# Antibody Fv mutations against a DUF2577 domain-containing protein

The target is a DUF2577 domain-containing protein from Eubacteriales.

Target sequence: MQRFINTLKQISENERQAALPMTICFGKVIALSPFRVQIDQKLVLTKEFFIVKSGVSASSFKVGDVLILFRNDGGQKYLVFDKKGAL

Starting Fv, numbered sequentially along each chain: VH: QVQLVESGPGLVQPSQSLSITCTVSGFSLTDYAVHWVRQSPGKGLEWLGVIYFNGVTFYNAAFISRLSITKDNSKSQVFFKMNSLQPNDTAVYYCDRIDSSDDSKAYWGQGTLVTVSA VL: DVLMTQSPLSLPVSLGDQASISCRSSQTLDSPFFDTQVEWYLQKPGQSPKLLIYKVSNRSYGVPDRFSGSGSGTDFTLKISRVEAEDLGVYYCFQTNDDPLTFGGGTKLEIK

A model of the two together, with the target as the first chain:
């Protein structure tokens, strides 16, 4: 896990990353109480790492849902955009 | 019918390890999390940790240095291991399904008493 | 950690009385996004805990309607409108809002 944190500190970041662009990533909901979302094999985030728009309710999500997330590489926050749909 | 059954050693010597097996039936470990809780006269009910459907674990920080939870989905078994037991770890240990899509139900094993001799 | 403080520790009653049990959390459990996750359990002697109330106020399957839960913020209450002999035992509140998950210290409901 420490290696992932070090990677997030962008030891190889360029001007593109220095502009703090939002990066699309995905998270799987593994629990709703307490809220836990798995980003990758070693990273599970709790509710304080997320931003949700007003009007969005936890009833919209279920365990196993894949969330579309926008990450600010300069910060430790993830905007929950929506659930990943199926075609 | 959902059921959880704990099987443990009963008596453990100080500084030894505790191993408990939780055997589940009526549901799949690939669909539900299993939590571990203990109950002692001095400290009441304490949540110890959880293993989720995909094998991710979370532990109470007070126990993280000596606690390991694993499972075998094909055997419907969850394995609890705690190292370096002391007399104040004497408690009834439960496995339970309390994190489900149907919040109106909770399922607890009957518990297994573990005594750590003084 | 969220500390769940129950009062009273012991509650002697006569059958048919109303009983009221309080649970106070060390920080607010309210959320604009998530339902407040406070549960109440009854443990009878020699048995494992049994769920009575989930999400503050919802009765679990098969729980009589003389049990009701309420509260918000840091203050949560379980009420029993007419205590019956089968209601005797130890009541625990439990929160699953924040890590680690924590129980209250228990309230023993007993006949005086």
């Amino acid at each position: 896990m420490q290696r992932f944190i070090n990677t997030l500190k962008q030891i190889s970041e360029n001007e593109r990353q220095a502009a703090l662009p939002m990066t699309i990533c995905f998270g799987k909901v593994i629990a709703l109480s307490p809220f836990r979302v798995q980003i990758d094999q070693k990273l599970v985030l709790t509710k304080e790492f997320f931003i949700v728009k007003s009007g969005v309710s936890a009833s919209s999500f279920k365990v196993g849902d894949v969330l579309i997330l926008f990450r600010n590489d300069g910060g430790q926050k993830y905007l929950v955009f929506d659930k990943k749909g199926a075609l | 019918q959902v059921q959880l059954v704990e099987s443990g050693p009963g008596l453990v010597q100080p500084s030894q390890s505790l191993s408990i097996t939780c055997t589940v039936s009526g549901f799949s470990l690939t669909d539900y999390a299993v939590h571990w809780v203990r109950q002692s006269p001095g400290k009441g009910l304490e949540w110890l940790g959880v293993i989720y459907f995909n094998g991710v674990t979370f532990y109470n920080a007070a126990f993280i240095s000596r606690l390991s939870i694993t499972k075998d989905n094909s055997k419907s078994q969850v394995f609890f291991k705690m190292n370096s037991l002391q007399p104040n770890d004497t408690a009834v240990y439960y496995c339970d399904r309390i994190d489900s899509s149907d919040d109106s139900k909770a399922y607890w094993g009957q518990g297994t008493l573990v005594t750590v001799s003084a | 950690d969220v500390l769940m403080t129950q009062s009273p520790l012991s509650l002697p009653v006569s059958l048919g009385d109303q009983a009221s049990i309080s649970c106070r959390s060390s920080q607010t459990l309210d959320s604009p996004f998530f339902d407040t996750q406070v549960e109440w359990y009854l443990q009878k002697p020699g048995q494992s805990p049994k769920l009575l109330i989930y999400k503050v106020s919802n009765r679990s399957y098969g729980v009589p309607d003389r049990f009701s839960g309420s509260g918000s913020g840091t203050d949560f209450t379980l009420k029993i409108s007419r205590v019956e002999a089968e209601d005797l035992g130890v009541y625990y509140c439990f929160q699953t809002n924040d890590d680690p998950l924590t129980f209250g210290g228990g309230t023993k409901l007993e006949i005086k």

All structures and binding outcomes here are computed predictions, with no affinity measurements behind them.

## Round 1: heavy-chain F58I + light-chain F34L

Together, F58I and F34L are predicted to be helpful and are carried forward. Heavy-chain Ile58, in CDR-H2, keeps the phenylalanine's contact with target Arg36 but loses Val44. Light-chain Leu34, in CDR-L1, retains target Ala58 and gives up Phe35 and Lys47, while light-chain Phe33 trades target Val56 for Phe35. These contacts do not explain the gain, but suggest that neither mutated position requires a ring.

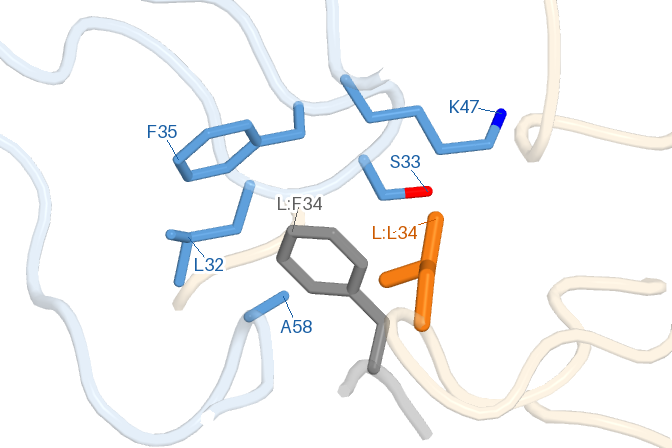
Light-chain F34L near target Phe35, Lys47 and Ala58, with the old side chain gray, the new one orange and target residues blue. Throughout, dashed lines are the polar contacts of just the one model drawn; only those that persist from model to model count as bonds in the text.

## Round 2: heavy-chain Y52W

Y52W is predicted to be very harmful, so the parent sequence stands. Tyr52, in CDR-H2, lies against target Ile30, Ala31 and Arg36 and hydrogen-bonds to the arginine. The tryptophan variant cannot be placed reliably, perhaps because the larger ring fits poorly and lacks the hydroxyl.

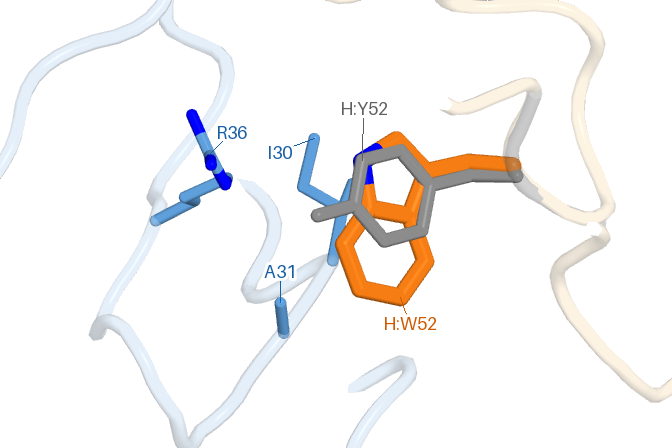
Heavy-chain Y52W, overlaid on the parent pose, with target Ile30, Ala31 and Arg36.

## Round 3: heavy-chain N54A + I58W

Combining N54A with I58W is predicted to be harmful, and both are dropped. Alanine removes the hydrogen bond from Asn54 to target Gln38. Trp58 extends beyond target Arg36 to Val44 and Thr46, while heavy-chain Val56 shifts from target Ile30 toward Gln38 and Val44. The broader packing may not repay the lost bond, although either mutation could be responsible.

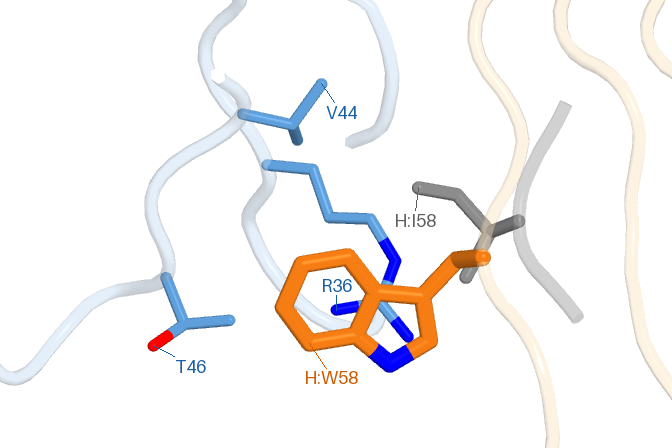
Heavy-chain I58W with target Arg36, Val44 and Thr46.

## Round 4: heavy-chain Y52H + I58Y

The pair Y52H + I58Y is predicted to be strongly harmful and is discarded. Both parent residues touch target Arg36, and replacing them leaves no dependable model of the complex. Histidine may be too short to reproduce the tyrosine's hydrogen bond, but its effect is not isolated.

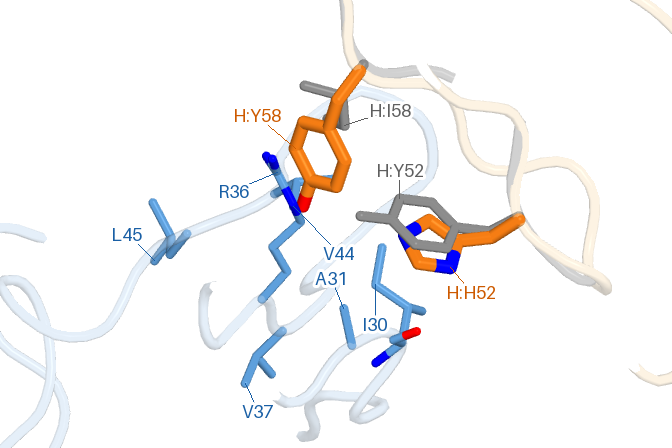
Heavy-chain Y52H + I58Y, superposed on the parent pose, near target Ile30, Ala31, Arg36 and Val44.

## Round 5: heavy-chain Y52Q + F53L + S100A

Y52Q, F53L and S100A are jointly predicted to be very harmful, leaving the parent sequence unchanged. They remove the Tyr52 ring, the Phe53 ring that covers target Ile30 and Val63, and the hydroxyl of CDR-H3 Ser100, which only grazes target Leu32. The variant's placement is uncertain, so losing aromatic packing around target Ile30 is only a possible cause.

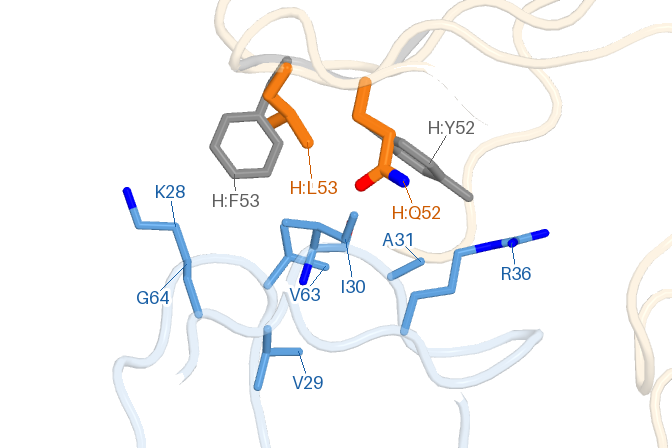
Heavy-chain Y52Q + F53L, overlaid on the parent pose, near target Ile30, Arg36 and Val63.

## Round 6: light-chain Q37H

On its own, Q37H is predicted to be very helpful, and it enters the parent sequence. This CDR-L1 position rests against Ser33 in a target loop both before and after the mutation. The rigid, polar imidazole may fit there better than a flexible amide, but no new contact accounts for so large a gain.

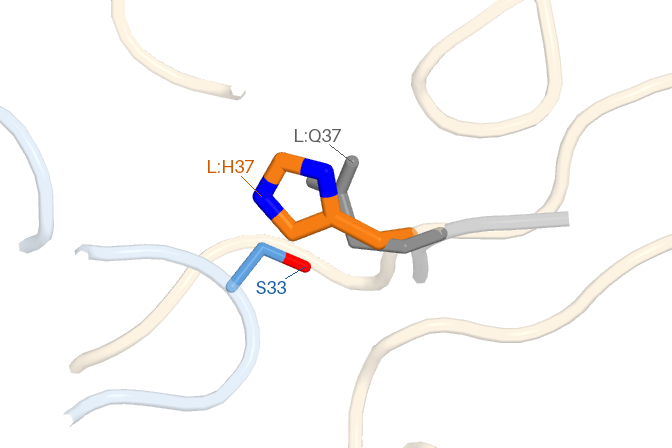
Light-chain Q37H beside target Ser33.

## Round 7: heavy-chain Y52E + light-chain F33W + T96H

As a set, Y52E, F33W and T96H are predicted to be helpful, and all are kept. Heavy-chain Glu52 exchanges the tyrosine's packing and hydrogen bond for a salt bridge with target Arg36. Light-chain Trp33, like the phenylalanine, sits among hydrophobic target Phe35, Val52, Val56 and Phe61 and preserves a backbone-to-backbone hydrogen bond with Ala58.

Light-chain His96, in CDR-L3, hydrogen-bonds to target Ser33, including its backbone, but loses the threonine's packing there. Charge pairing and a larger nonpolar ring are both plausible contributors, and their effects cannot be separated.

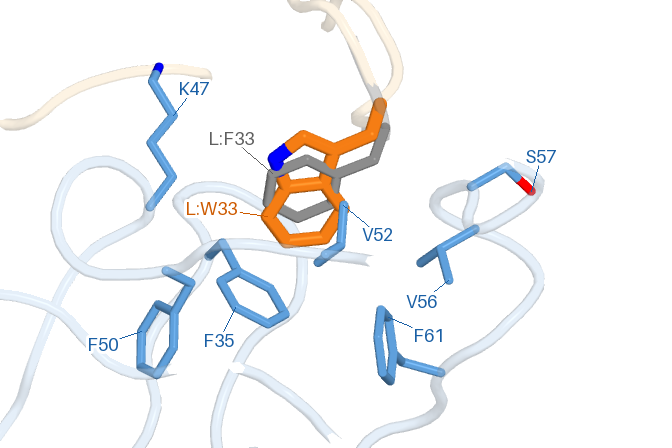
Light-chain F33W among target Phe35, Val52, Val56 and Phe61.

## Round 8: heavy-chain E52Y + S100D + light-chain L101M

Introducing E52Y, S100D and L101M is predicted to be harmful, so none is retained. Heavy-chain Tyr52 recovers its earlier contacts at the expense of the salt bridge to target Arg36. Heavy-chain Ser100 by now hydrogen-bonds to the backbone of target Leu32, and aspartate extends this to Ser33. Light-chain Met101 contacts target Pro34 as leucine does. The result is consistent with a preference for glutamate at heavy-chain 52, without proving it.

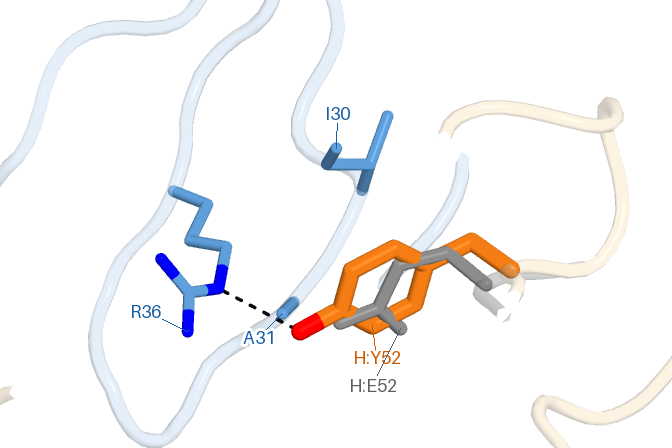
Heavy-chain E52Y with target Ile30, Ala31 and Arg36.

## Round 9: heavy-chain F53Y + N54H + light-chain L34V

The combination of F53Y, N54H and L34V is predicted to be harmful and is set aside. Heavy-chain Tyr53 stays on target Ile30 and Val63, and heavy-chain His54 keeps the bond to target Gln38 while also touching Ile30. Light-chain Leu34 reaches target Phe35, Lys47 and Ala58 in the current parent sequence, but the shorter valine misses Phe35.

Light-chain Trp33 also trades target Val56 for Lys47, and light-chain Asp98 approaches the like-charged target Glu48. Poorer hydrophobic packing or charge repulsion could underlie the loss.

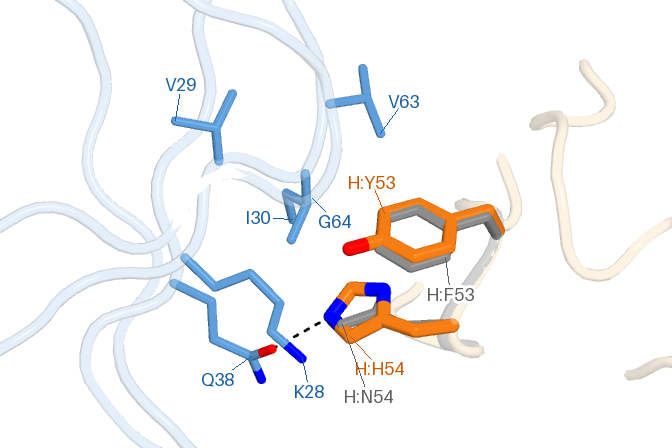
Heavy-chain F53Y + N54H near target Ile30, Gln38 and Val63.

## Round 10: heavy-chain F53Y

Alone, F53Y is predicted to be harmless, though with no gain it is not adopted. Either ring covers target Ile30 and Val63, and the hydroxyl adds no hydrogen bond to the target. The preceding round's loss therefore probably involves heavy-chain N54H, light-chain L34V or both.

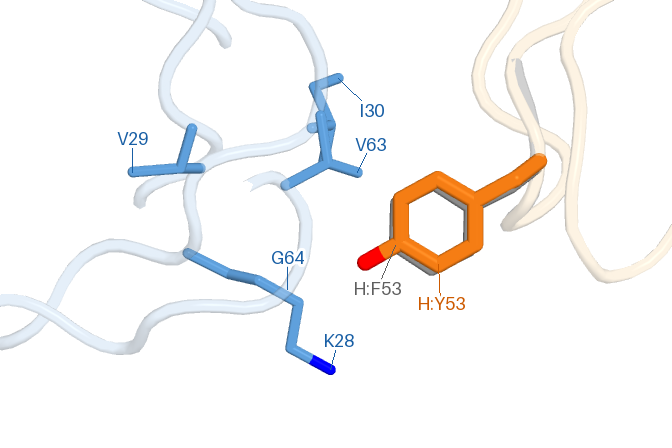
Heavy-chain F53Y with target Ile30 and Val63.

## Round 11: light-chain D99E

Despite conserving charge, D99E is predicted to be harmful, and Asp99 stays. In CDR-L3, glutamate maintains the salt bridge to target Arg36 and adds packing against Pro34 and Arg36. However, light-chain Asp98 ends up near target Glu48, so the longer side chain may shift the loop toward a repulsive pairing.

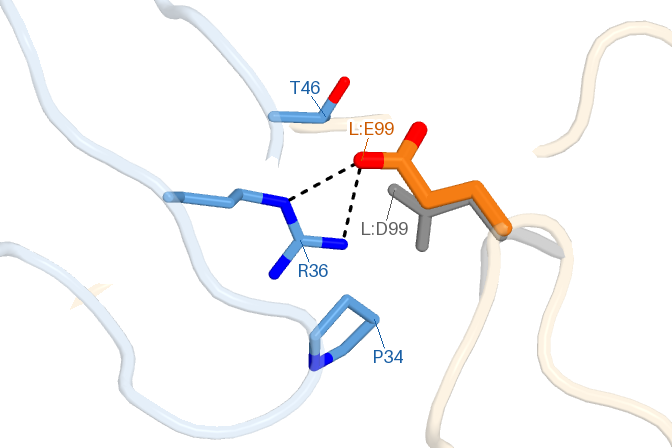
Light-chain D99E with target Pro34, Arg36 and Thr46.

## Round 12: light-chain D35K

The charge reversal D35K is predicted to be harmful and is not kept. Asp35 only brushes target Ala58, and lysine finds no consistent partner. The effect may be indirect: light-chain Leu34 leaves target Phe35 and Lys47 for Ser33, while light-chain Trp33 picks up target Lys47 and Ala58.

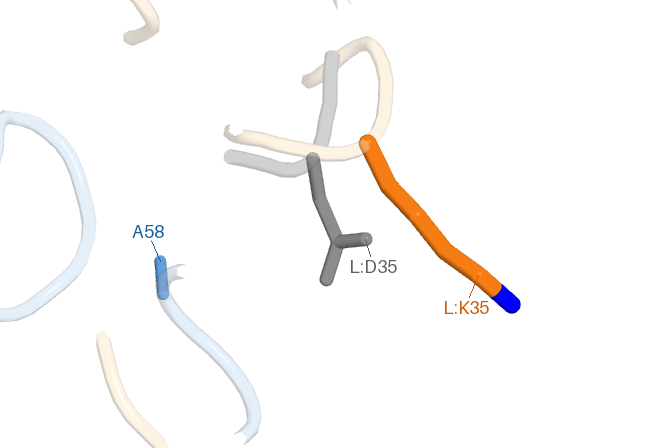
Light-chain D35K near target Ala58.

## Round 13: heavy-chain F53M + light-chain L101G

Pairing F53M with L101G is predicted to be severely harmful, and the parent sequence remains. Heavy-chain Met53 holds target Val63 but loses Ile30, and light-chain Gly101 has no side chain to cover target Pro34. A new hydrogen bond from light-chain His37 to target Ser33 apparently cannot offset these hydrophobic losses, whose separate costs are unknown.

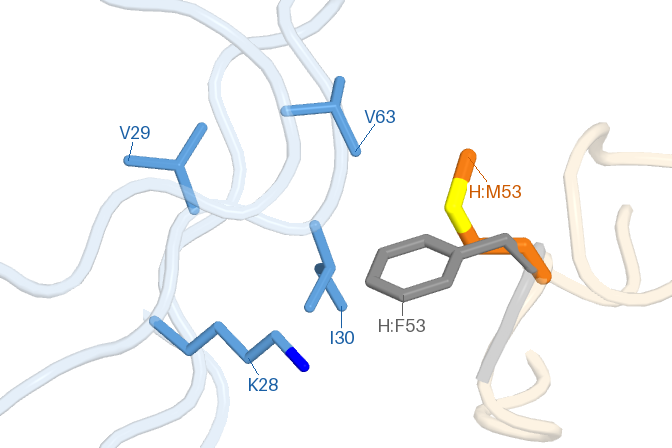
Heavy-chain F53M with target Ile30 and Val63.

## Round 14: light-chain D98S

D98S is predicted to be harmless, but offers no advantage and is left out. Serine gives up the salt bridge to target Lys47 and makes only glancing contact with it and Pro34. That bridge thus seems to contribute little net benefit.

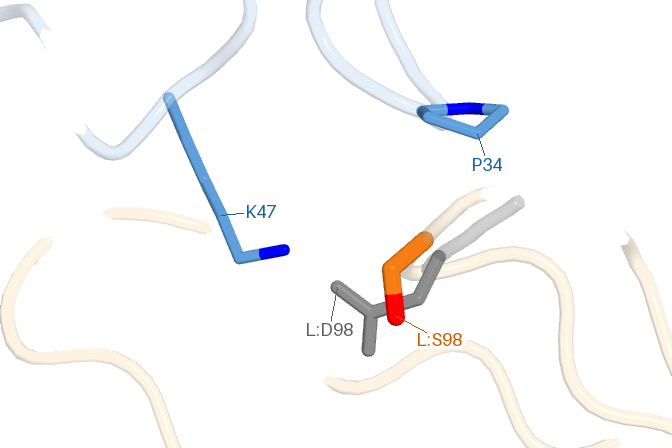
Light-chain D98S with target Pro34 and Lys47.

## Round 15: light-chain H96Y + D98I

Taken together, H96Y and D98I are predicted to be very harmful, and neither is kept. They replace the histidine bonded to target Ser33 and the aspartate paired with target Lys47, and no trustworthy binding orientation emerges. Since serine is tolerated at light-chain 98, the bulkier tyrosine or the nonpolar isoleucine is a likelier cause than the missing salt bridge alone.

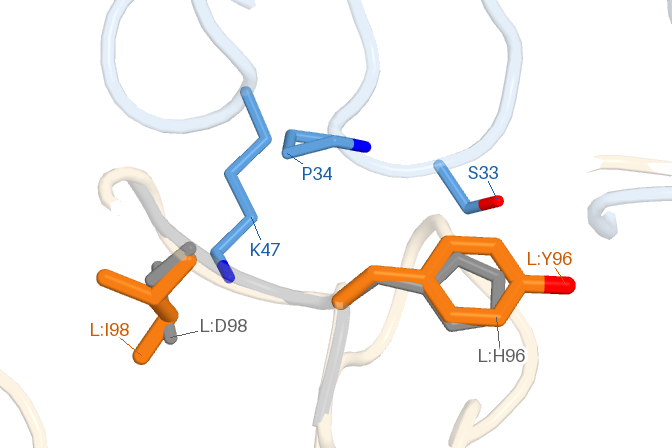
Light-chain H96Y + D98I, superposed on the parent pose, with target Ser33, Pro34 and Lys47.

## Final design

The best design, from round 7, carries heavy-chain Y52E + F58I and light-chain F33W + F34L + Q37H + T96H. It is predicted to bind far better than the starting Fv, with a confidently modelled interface.

Final sequence: VH: QVQLVESGPGLVQPSQSLSITCTVSGFSLTDYAVHWVRQSPGKGLEWLGVIEFNGVTIYNAAFISRLSITKDNSKSQVFFKMNSLQPNDTAVYYCDRIDSSDDSKAYWGQGTLVTVSA VL: DVLMTQSPLSLPVSLGDQASISCRSSQTLDSPWLDTHVEWYLQKPGQSPKLLIYKVSNRSYGVPDRFSGSGSGTDFTLKISRVEAEDLGVYYCFQHNDDPLTFGGGTKLEIK

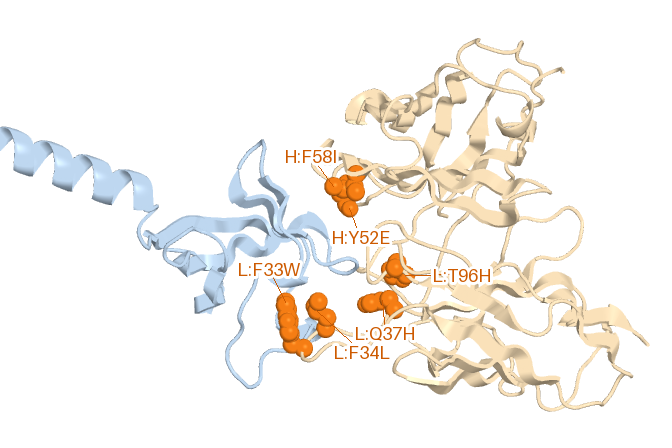
The final complex, with the target pale blue, the Fv pale orange and side chains that differ from the start as orange spheres.

## What the predictions favor

Around the target's Leu32–Pro34 loop, the predictions favor histidine at light-chain 37, the clearest individual gain. The best design supports it with hydrogen bonds from light-chain His96 and heavy-chain Ser100, and with light-chain Leu101 covering target Pro34. Target Arg36 is best served by acidic partners, heavy-chain Glu52 and light-chain Asp99, with heavy-chain Ile58 alongside.

The hydrophobic patches suit an aromatic residue at heavy-chain 53, over target Ile30 and Val63, and light-chain Trp33 and Leu34 around target Phe35. Heavy-chain Asn54 supplies a polar partner for target Gln38, whereas the salt bridge to target Lys47 appears dispensable.

The predictions disfavor tryptophan at heavy-chain 52, glutamate at light-chain 99 and lysine at light-chain 35. Combined mutations also caution against shrinking the hydrophobic side chains at heavy-chain 53 and light-chain 34 and 101, or placing bulky residues at light-chain 96 and 98.